Client: What is the starting design, and how does it sit on its target, a GntR-family regulatory protein from Actinomycetes?

The target sequence is: MPAFDPDPNLPGYTYLRFADYLTAEIDAGRLRAGSRLAGEQELAQVHGVSLGTVRRAMVVLRERGLVATWPSKGSFVAGEAAPPAGAGADGEGDEQP

The starting antibody Fv is: VH: EVQLVESGGGLVQPGGSLRLSCAASGFTFSKYEMNWVRQAPGKGLEWVSYINHYTNIAYYADSVKGRFTISRDNAKNSLYLQMNSLRAEDTAVYYCARGLEYDPSSPASNSFAYWGQGTLVTVSS VL: DIVMTQSPLSLPVTPGEPASISCRSSQSFEDDDGVSMLDWYLQKPGQSPQLLIYLTSNRFSGVPDRFSGSGSGTDFTLKISRVEAEDVGVYYCMQSAGPPTFGQGTRLEIK

Backbone model:
Amino acid sequence: MPAFDPDPNLPGYTYLRFADYLTAEIDAGRLRAGSRLAGEQELAQVHGVSLGTVRRAMVVLRERGLVATWPSKGSFVAGEAAPPAGAGADGEGDEQP
Amino acid sequence: EVQLVESGGGLVQPGGSLRLSCAASGFTFSKYEMNWVRQAPGKGLEWVSYINHYTNIAYYADSVKGRFTISRDNAKNSLYLQMNSLRAEDTAVYYCARGLEYDPSSPASNSFAYWGQGTLVTVSS
Amino acid sequence: DIVMTQSPLSLPVTPGEPASISCRSSQSFEDDDGVSMLDWYLQKPGQSPQLLIYLTSNRFSGVPDRFSGSGSGTDFTLKISRVEAEDVGVYYCMQSAGPPTFGQGTRLEIK
Repeated sequence: MPAFDPDPNLPGYTYLRFADYLTAEIDAGRLRAGSRLAGEQELAQVHGVSLGTVRRAMVVLRERGLVATWPSKGSFVAGEAAPPAGAGADGEGDEQP
Repeated sequence: EVQLVESGGGLVQPGGSLRLSCAASGFTFSKYEMNWVRQAPGKGLEWVSYINHYTNIAYYADSVKGRFTISRDNAKNSLYLQMNSLRAEDTAVYYCARGLEYDPSSPASNSFAYWGQGTLVTVSS
Repeated sequence: DIVMTQSPLSLPVTPGEPASISCRSSQSFEDDDGVSMLDWYLQKPGQSPQLLIYLTSNRFSGVPDRFSGSGSGTDFTLKISRVEAEDVGVYYCMQSAGPPTFGQGTRLEIK
């Protein structure tokens, strides 16, 4: 699993580079569909980025349709096997085949 | 042109229910997270709820959690807010709101770029 | 929740003069590039809110360049270089790094 390089001298915005890194890890299958992402603080610590960077990267991943957040359960990689986990979805919305 | 039009407001007694609607046009509705924001008469703005465009999972302000349900129907380009167990403090103008255009070259933000005209809910005995 | 506190709450201004509005947060939500998800909105009398500034300093489409935003850490400022009559209304700051929260509003009036 390649490490994220938080070097501020690299071109591009750190939050977007981090979002692209997580996108690549999801696309490669190293972060599997339906799996739980580490919490925001843990992601910041493990990858050497600020909490603000993590939060902003999550905006990007949600816009890309790559993660979803379940109240009280955390954030999950989107996919065919996303767990229902007792949340009361009303049946409108995600009708993924 | 992005347009958002709220409806369904009115007068209701405490403990009653109302369902608000927001009709969307001028954009691909299913690609955008949608929000409800309210404003009590003469008061400031308060975020109420948002719904994720991908999973339809909802988040709620603590003040409405357990009483309000946000939902959407992408086939009808419509956003809804079911309000149950209404209280006097829920009296407000309710706005639906959408974020900025998604563009890979633009900075990501959770902004409310487009707002409807609002619909008034009055909870009074 | 992140608490947003605005000052002043009331701001009478002579047309053509500058105006400045302060917004402070209870904690920082800055990313590693120094950018905060901090917006400014204007609600003109009888109208819905409209976005002016997002990500601390970016003007939304169609917003005149007399509006500018700045700030870092917990301190943010909206400036209007020359107030016009159409600028009358209530200004709100908002953070959206966590669950969105608004400041209490600043009423700008022409005196």

Consultant: Every structure and outcome here is a model's prediction, untested by experiment. Numbering is sequential along each chain; HC and LC mark the antibody's heavy and light chains, and unprefixed residues are the target's.

In CDR-L1, LC D31 forms a salt bridge with R56, LC D32 hydrogen-bonds to S50 and T53, and LC D33 to T14. CDR-H2 lies against A68 through P71, while CDR-H3 touches Y15, R56, V59 and E63. HC E33, HC Y50 and HC N110 converge on R62.

Client: What happens with HC E33N, HC Y54R and HC Y102F?

Consultant: Predicted affinity is much higher, and this becomes the running best. The pose shifts, and HC residue 33 trades its R62 salt bridge for a hydrogen bond to E63. HC Y54 lay against G65 and A78; the arginine keeps G65 and bonds to the E63 backbone. HC F102 still touches E63, and HC H53 gains a bond to it. Removing an acid and adding a base plausibly suits this glutamate, though no single mutation can be credited.

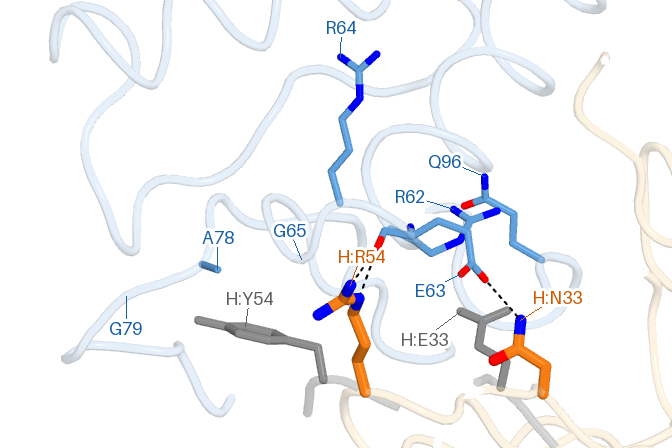
HC Y54R and HC E33N near target R62 through G65, with old side chains gray, new ones orange and target residues blue. Only one of the repeated predictions is pictured each time, with dashes for its possible hydrogen bonds; the text counts only contacts that most of the models share.

Client: And HC S105E?

Consultant: It is strongly disfavored by the calculation. This CDR-H3 serine has no lasting target contact, and the variant cannot be placed reliably, so the contacts offer no explanation.

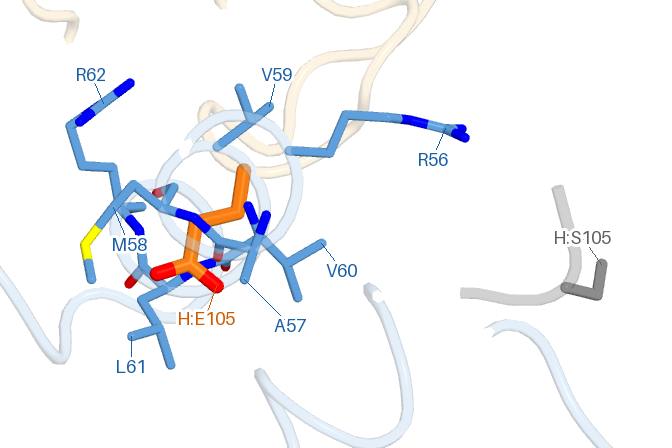
HC S105E, overlaid on the earlier pose, beside target R56 through R62.

Client: What about LC G98D?

Consultant: That mutation is computed to be favorable and is kept. The CDR-L3 glycine made no consistent contact, whereas aspartate forms a salt bridge with R55. The pose shifts and HC N33 loses its bond to E63, but the new charge pair probably outweighs that.

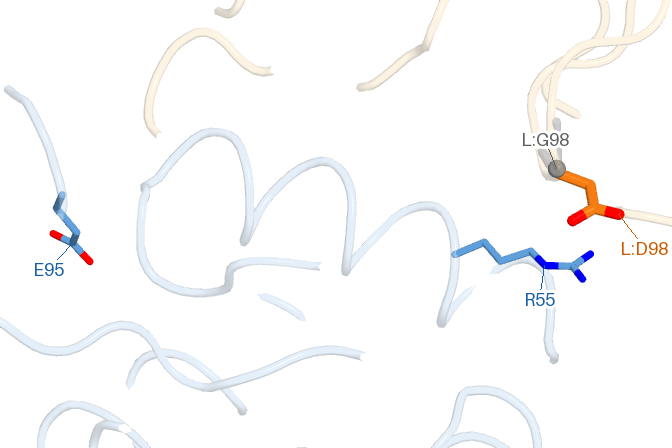
LC G98D with target R55 and E95.

Client: How do HC R54T, HC S106L and LC D32V fare?

Consultant: The variant is far less likely to bind, by the model, and has no dependable pose. HC S106 only grazed Y15, but HC R54 engaged E63 through G65, and LC D32 bonded to S50 and T53. Valine cannot make side-chain hydrogen bonds, which is one possible cost among several.

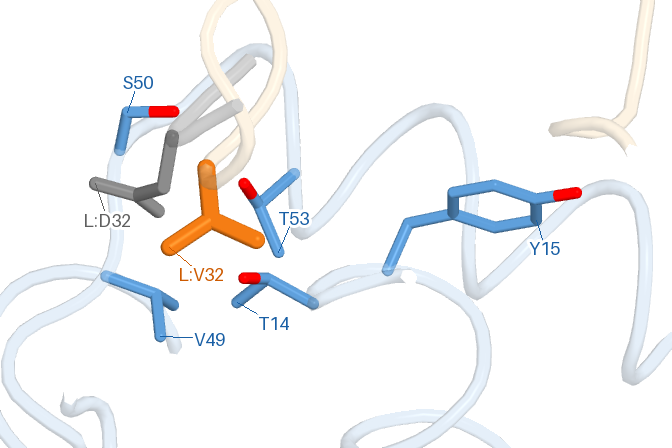
LC D32V, overlaid on the earlier pose, near target T14, S50 and T53.

Client: What comes of HC T55L, LC M37V and LC L55G?

Consultant: Predicted affinity is much lower, with no trustworthy pose. LC M37 rested against R56, LC L55 brushed it, and HC T55 skimmed A68. Shortening both LC side chains may leave R56 less supported, although the bulkier HC residue could also matter.

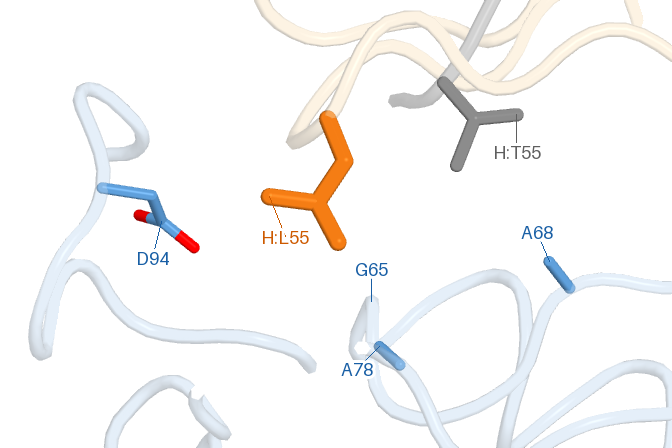
HC T55L with target G65, A68, A78 and D94.

Client: And the step with HC Y59N, HC A108W and LC A97W?

Consultant: It is computed to be unfavorable. In a shifted pose, HC N59 keeps P71 but lacks the tyrosine's bond to the T69 backbone. HC W108 meets V59, losing the alanine's backbone bonds to Y15 and R56. LC W97 covers L51, G52 and R55 but loses a backbone bond to R55. The added packing apparently fails to repay those hydrogen bonds.

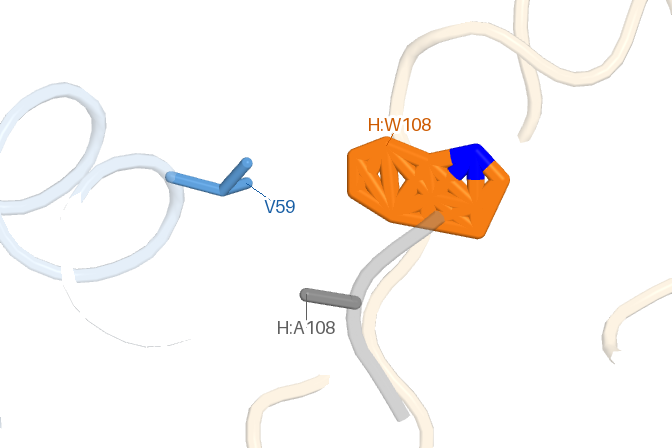
HC A108W beside target V59, with the old binder overlaid on the new pose.

Client: What do HC A58I, HC Y59R and LC V35L do?

Consultant: Together they are heavily disfavored by the calculation, and no clear pose emerges. HC A58 and LC V35 made only glancing contact with P71 and R56, respectively. HC Y59 lay against T69 and P71, so its loss may matter, as may crowding from the two enlarged side chains.

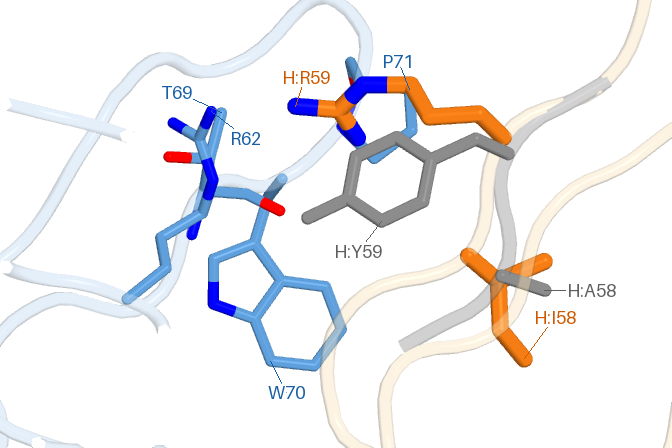
HC Y59R and HC A58I, overlaid on the earlier pose, near target T69, W70 and P71.

Client: How about HC R54K, LC D31L and LC D98Q?

Consultant: Predicted affinity is far lower, and the pose is uncertain. Lysine keeps the positive charge that faced E63, but the LC mutations remove the acids paired with R56 and R55. Losing both salt bridges is a likely cause, though it is not isolated.

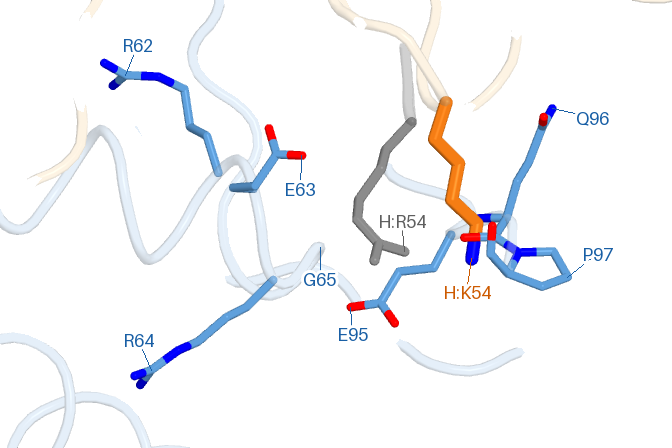
HC R54K, overlaid on the earlier pose, near target R62 through G65.

Client: And HC F102P, HC P107T and LC D98N?

Consultant: These are computed to be very unfavorable, leaving no reliable pose. HC F102 contacted V60 and E63, while HC P107 lightly touched Y13, Y15 and R56. Relocating a proline may reshape CDR-H3, and neutral asparagine cannot maintain the salt bridge with R55.

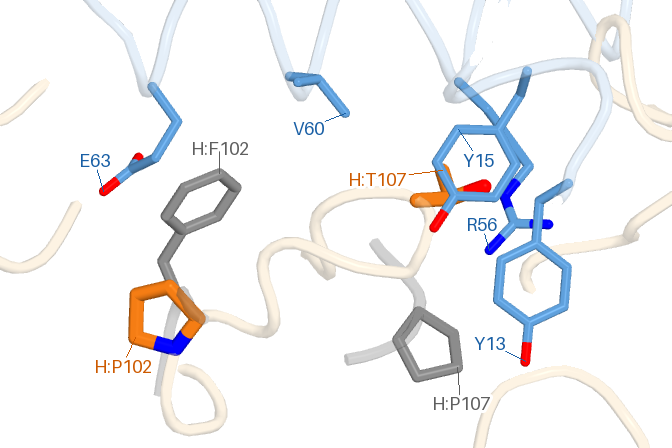
HC P107T and HC F102P, overlaid on the earlier pose, near target Y15, R56, V60 and E63.

Client: What does LC P99I do?

Consultant: It is favored by the calculation and joins the running best. Neither residue holds a contact with the target. Elsewhere, LC M37 gains R55 while CDR-H2 loses some packing. The contacts don't explain the gain; replacing proline may relax the loop beside LC D98.

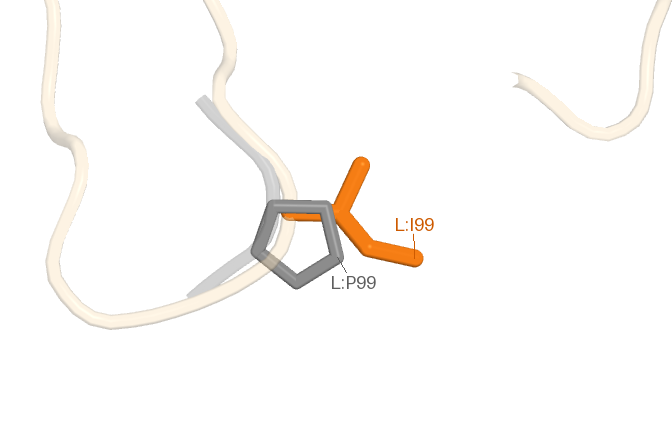
LC P99I, with no target residue close enough to draw.

Client: And HC P107L?

Consultant: On this running best, predicted affinity is much lower. Proline grazed V59, whereas leucine lies against Y15. The pose shifts, separating HC R54 from G65, HC Y59 from P71 and LC M37 from R55. Other contacts form, but the rearrangement may cost more than they supply.

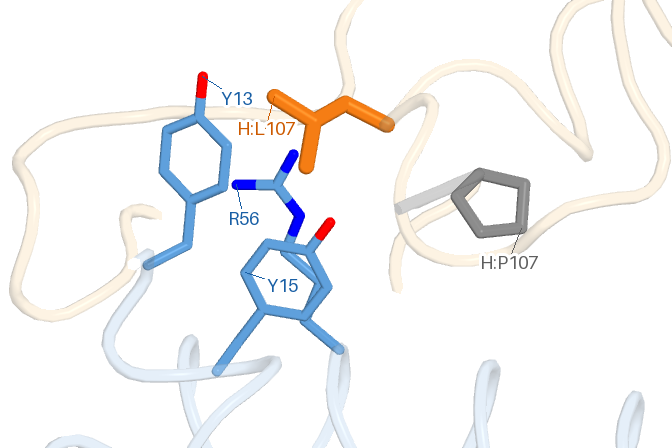
HC P107L near target Y13, Y15 and R56, with the old binder overlaid on the new pose.

Client: What about HC T55I, HC Y59E and HC F102I?

Consultant: By the model, this design is much less likely to bind. The old residues touched A68, T69, P71 and E63, some only lightly; none of the replacements keeps a contact in the shifted pose. HC H53 also loses E63 and HC I57 loses W70, suggesting a loosened CDR-H2 despite new bonds elsewhere.

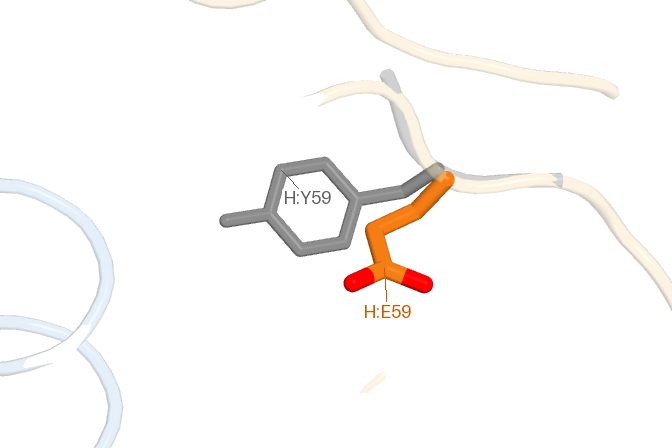
HC Y59E, with the old binder overlaid on the new pose and no target residue close enough to draw.

Client: How does HC H53R fare?

Consultant: It is strongly disfavored by the calculation. Histidine hydrogen-bonded to E63; arginine forms a salt bridge with it and bonds to its backbone. The pose shifts and LC M37 loses R55, but the contacts don't account for so large a penalty. An attractive local charge pair need not improve the whole complex.

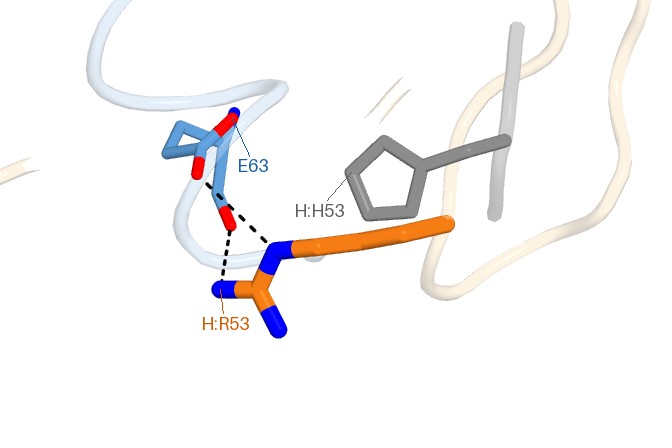
HC H53R with target E63.

Client: And HC Y59S, HC P104E and HC P107L?

Consultant: Predicted affinity is higher, and all three enter the running best. The pose shifts, and HC residue 59 leaves T69 and P71 for D94 and E95 in the target's tail. Where proline had no regular partner, HC E104 forms a salt bridge with R64, touches L16 and V60, and bonds through its backbone to Y15. HC L107 nestles among Y15, R56, V59 and V60. That leucine was strongly disfavored alone, so its effect appears to depend on its companions.

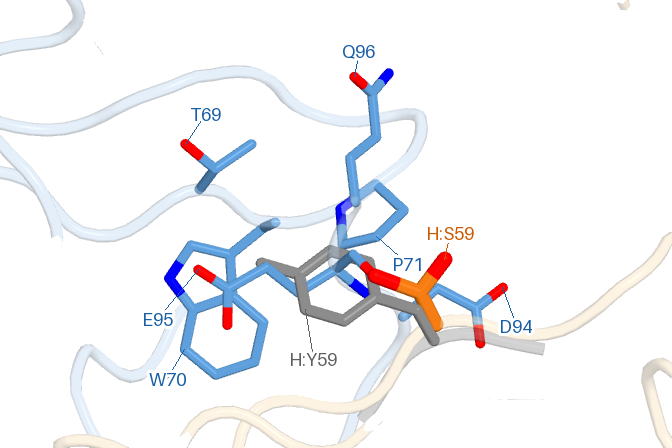
HC Y59S with target T69 through P71 and D94 through Q96.

Client: What happens with HC L107N?

Consultant: Predicted affinity is essentially unchanged, so leucine stays. Asparagine retains Y15 and V59 and bonds to the R56 backbone, while HC F102 picks up V59 and V60. These gains may offset the lost leucine packing.

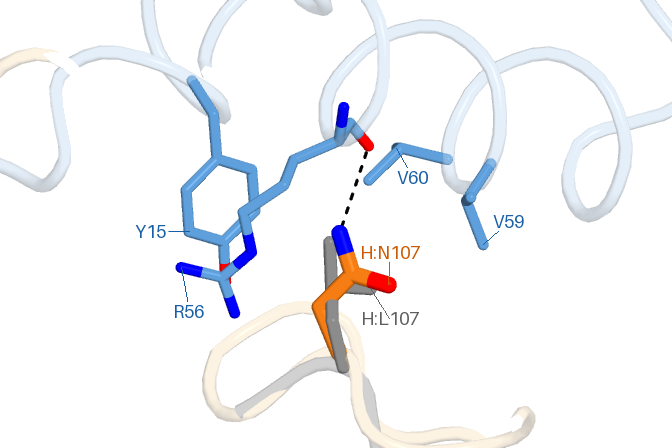
HC L107N with target Y15, R56, V59 and V60.

Client: How about HC Y50I, HC A58Y and LC V35K?

Consultant: The step is computed to be highly unfavorable. HC I50 loses the tyrosine's contacts with E95 through P97. HC A58 paired backbone to backbone with G93 through E95, but in the shifted pose HC Y58 meets A87 and G88. LC K35 scarcely reaches R56, which valine lay against. Both a disrupted hold on the tail and repulsion from R56 could contribute.

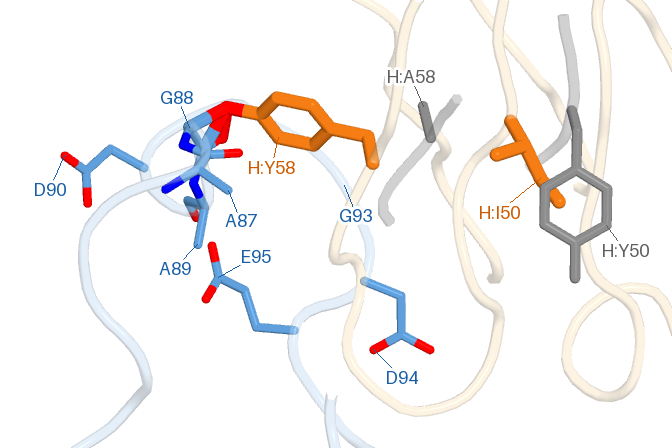
HC A58Y and HC Y50I with target A87 through D90 and G93 through E95.

Client: And LC D32S?

Consultant: Predicted affinity is far lower, and the antibody adopts a different pose. Serine preserves most of the hydrogen bonding but loses the bond between its side chain and that of S50, along with packing against V49 and S50. Aspartate's reach and charge probably help fix this loop in place.

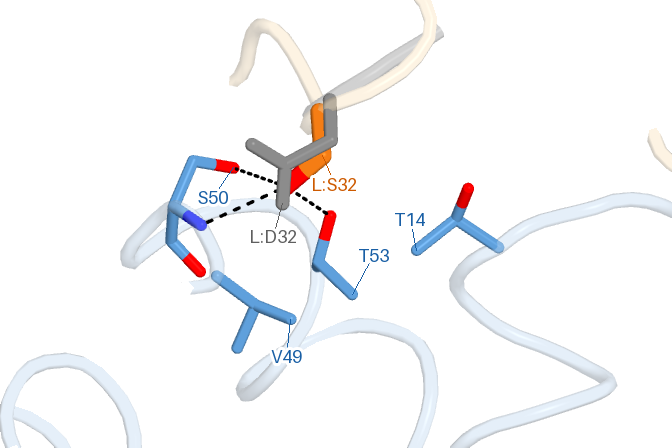
LC D32S with target T14, V49, S50 and T53.

Client: Which design comes out best overall?

Consultant: It is this one: VH: EVQLVESGGGLVQPGGSLRLSCAASGFTFSKYNMNWVRQAPGKGLEWVSYINHRTNIASYADSVKGRFTISRDNAKNSLYLQMNSLRAEDTAVYYCARGLEFDESSLASNSFAYWGQGTLVTVSS VL: DIVMTQSPLSLPVTPGEPASISCRSSQSFEDDDGVSMLDWYLQKPGQSPQLLIYLTSNRFSGVPDRFSGSGSGTDFTLKISRVEAEDVGVYYCMQSADIPTFGQGTRLEIK

It carries HC E33N, HC Y54R, HC Y59S, HC Y102F, HC P104E, HC P107L, LC G98D and LC P99I. Its predicted affinity is much higher than the starting design's, and its interface is modelled with confidence.

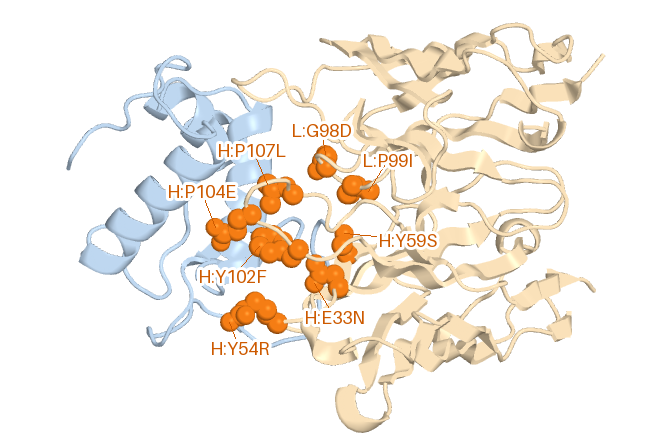
The final complex, with the target pale blue, the binder pale orange and side chains that differ from the start as orange spheres.

Client: So what does this target want from a binder?

Consultant: The predictions favor acids facing its arginines: LC D31 at R56, LC D98 at R55 and HC E104 at R64. They also favor aspartate at LC 32, beside S50 and T53, and isoleucine over proline at LC 99. Single mutations support LC D32, LC D98 and LC I99 directly.

Around E63, the preferred set is HC H53, HC R54 and aromatic HC F102. HC 107 accepts leucine or asparagine once HC S59 and HC E104 are present. The tail is held by aromatic HC Y50 and small HC A58 and HC S59, though that evidence comes from combined mutations.

The predictions argue against neutralizing those LC acids, placing arginine at HC 53 or glutamate at HC 105, and trading established hydrogen bonds for bulk.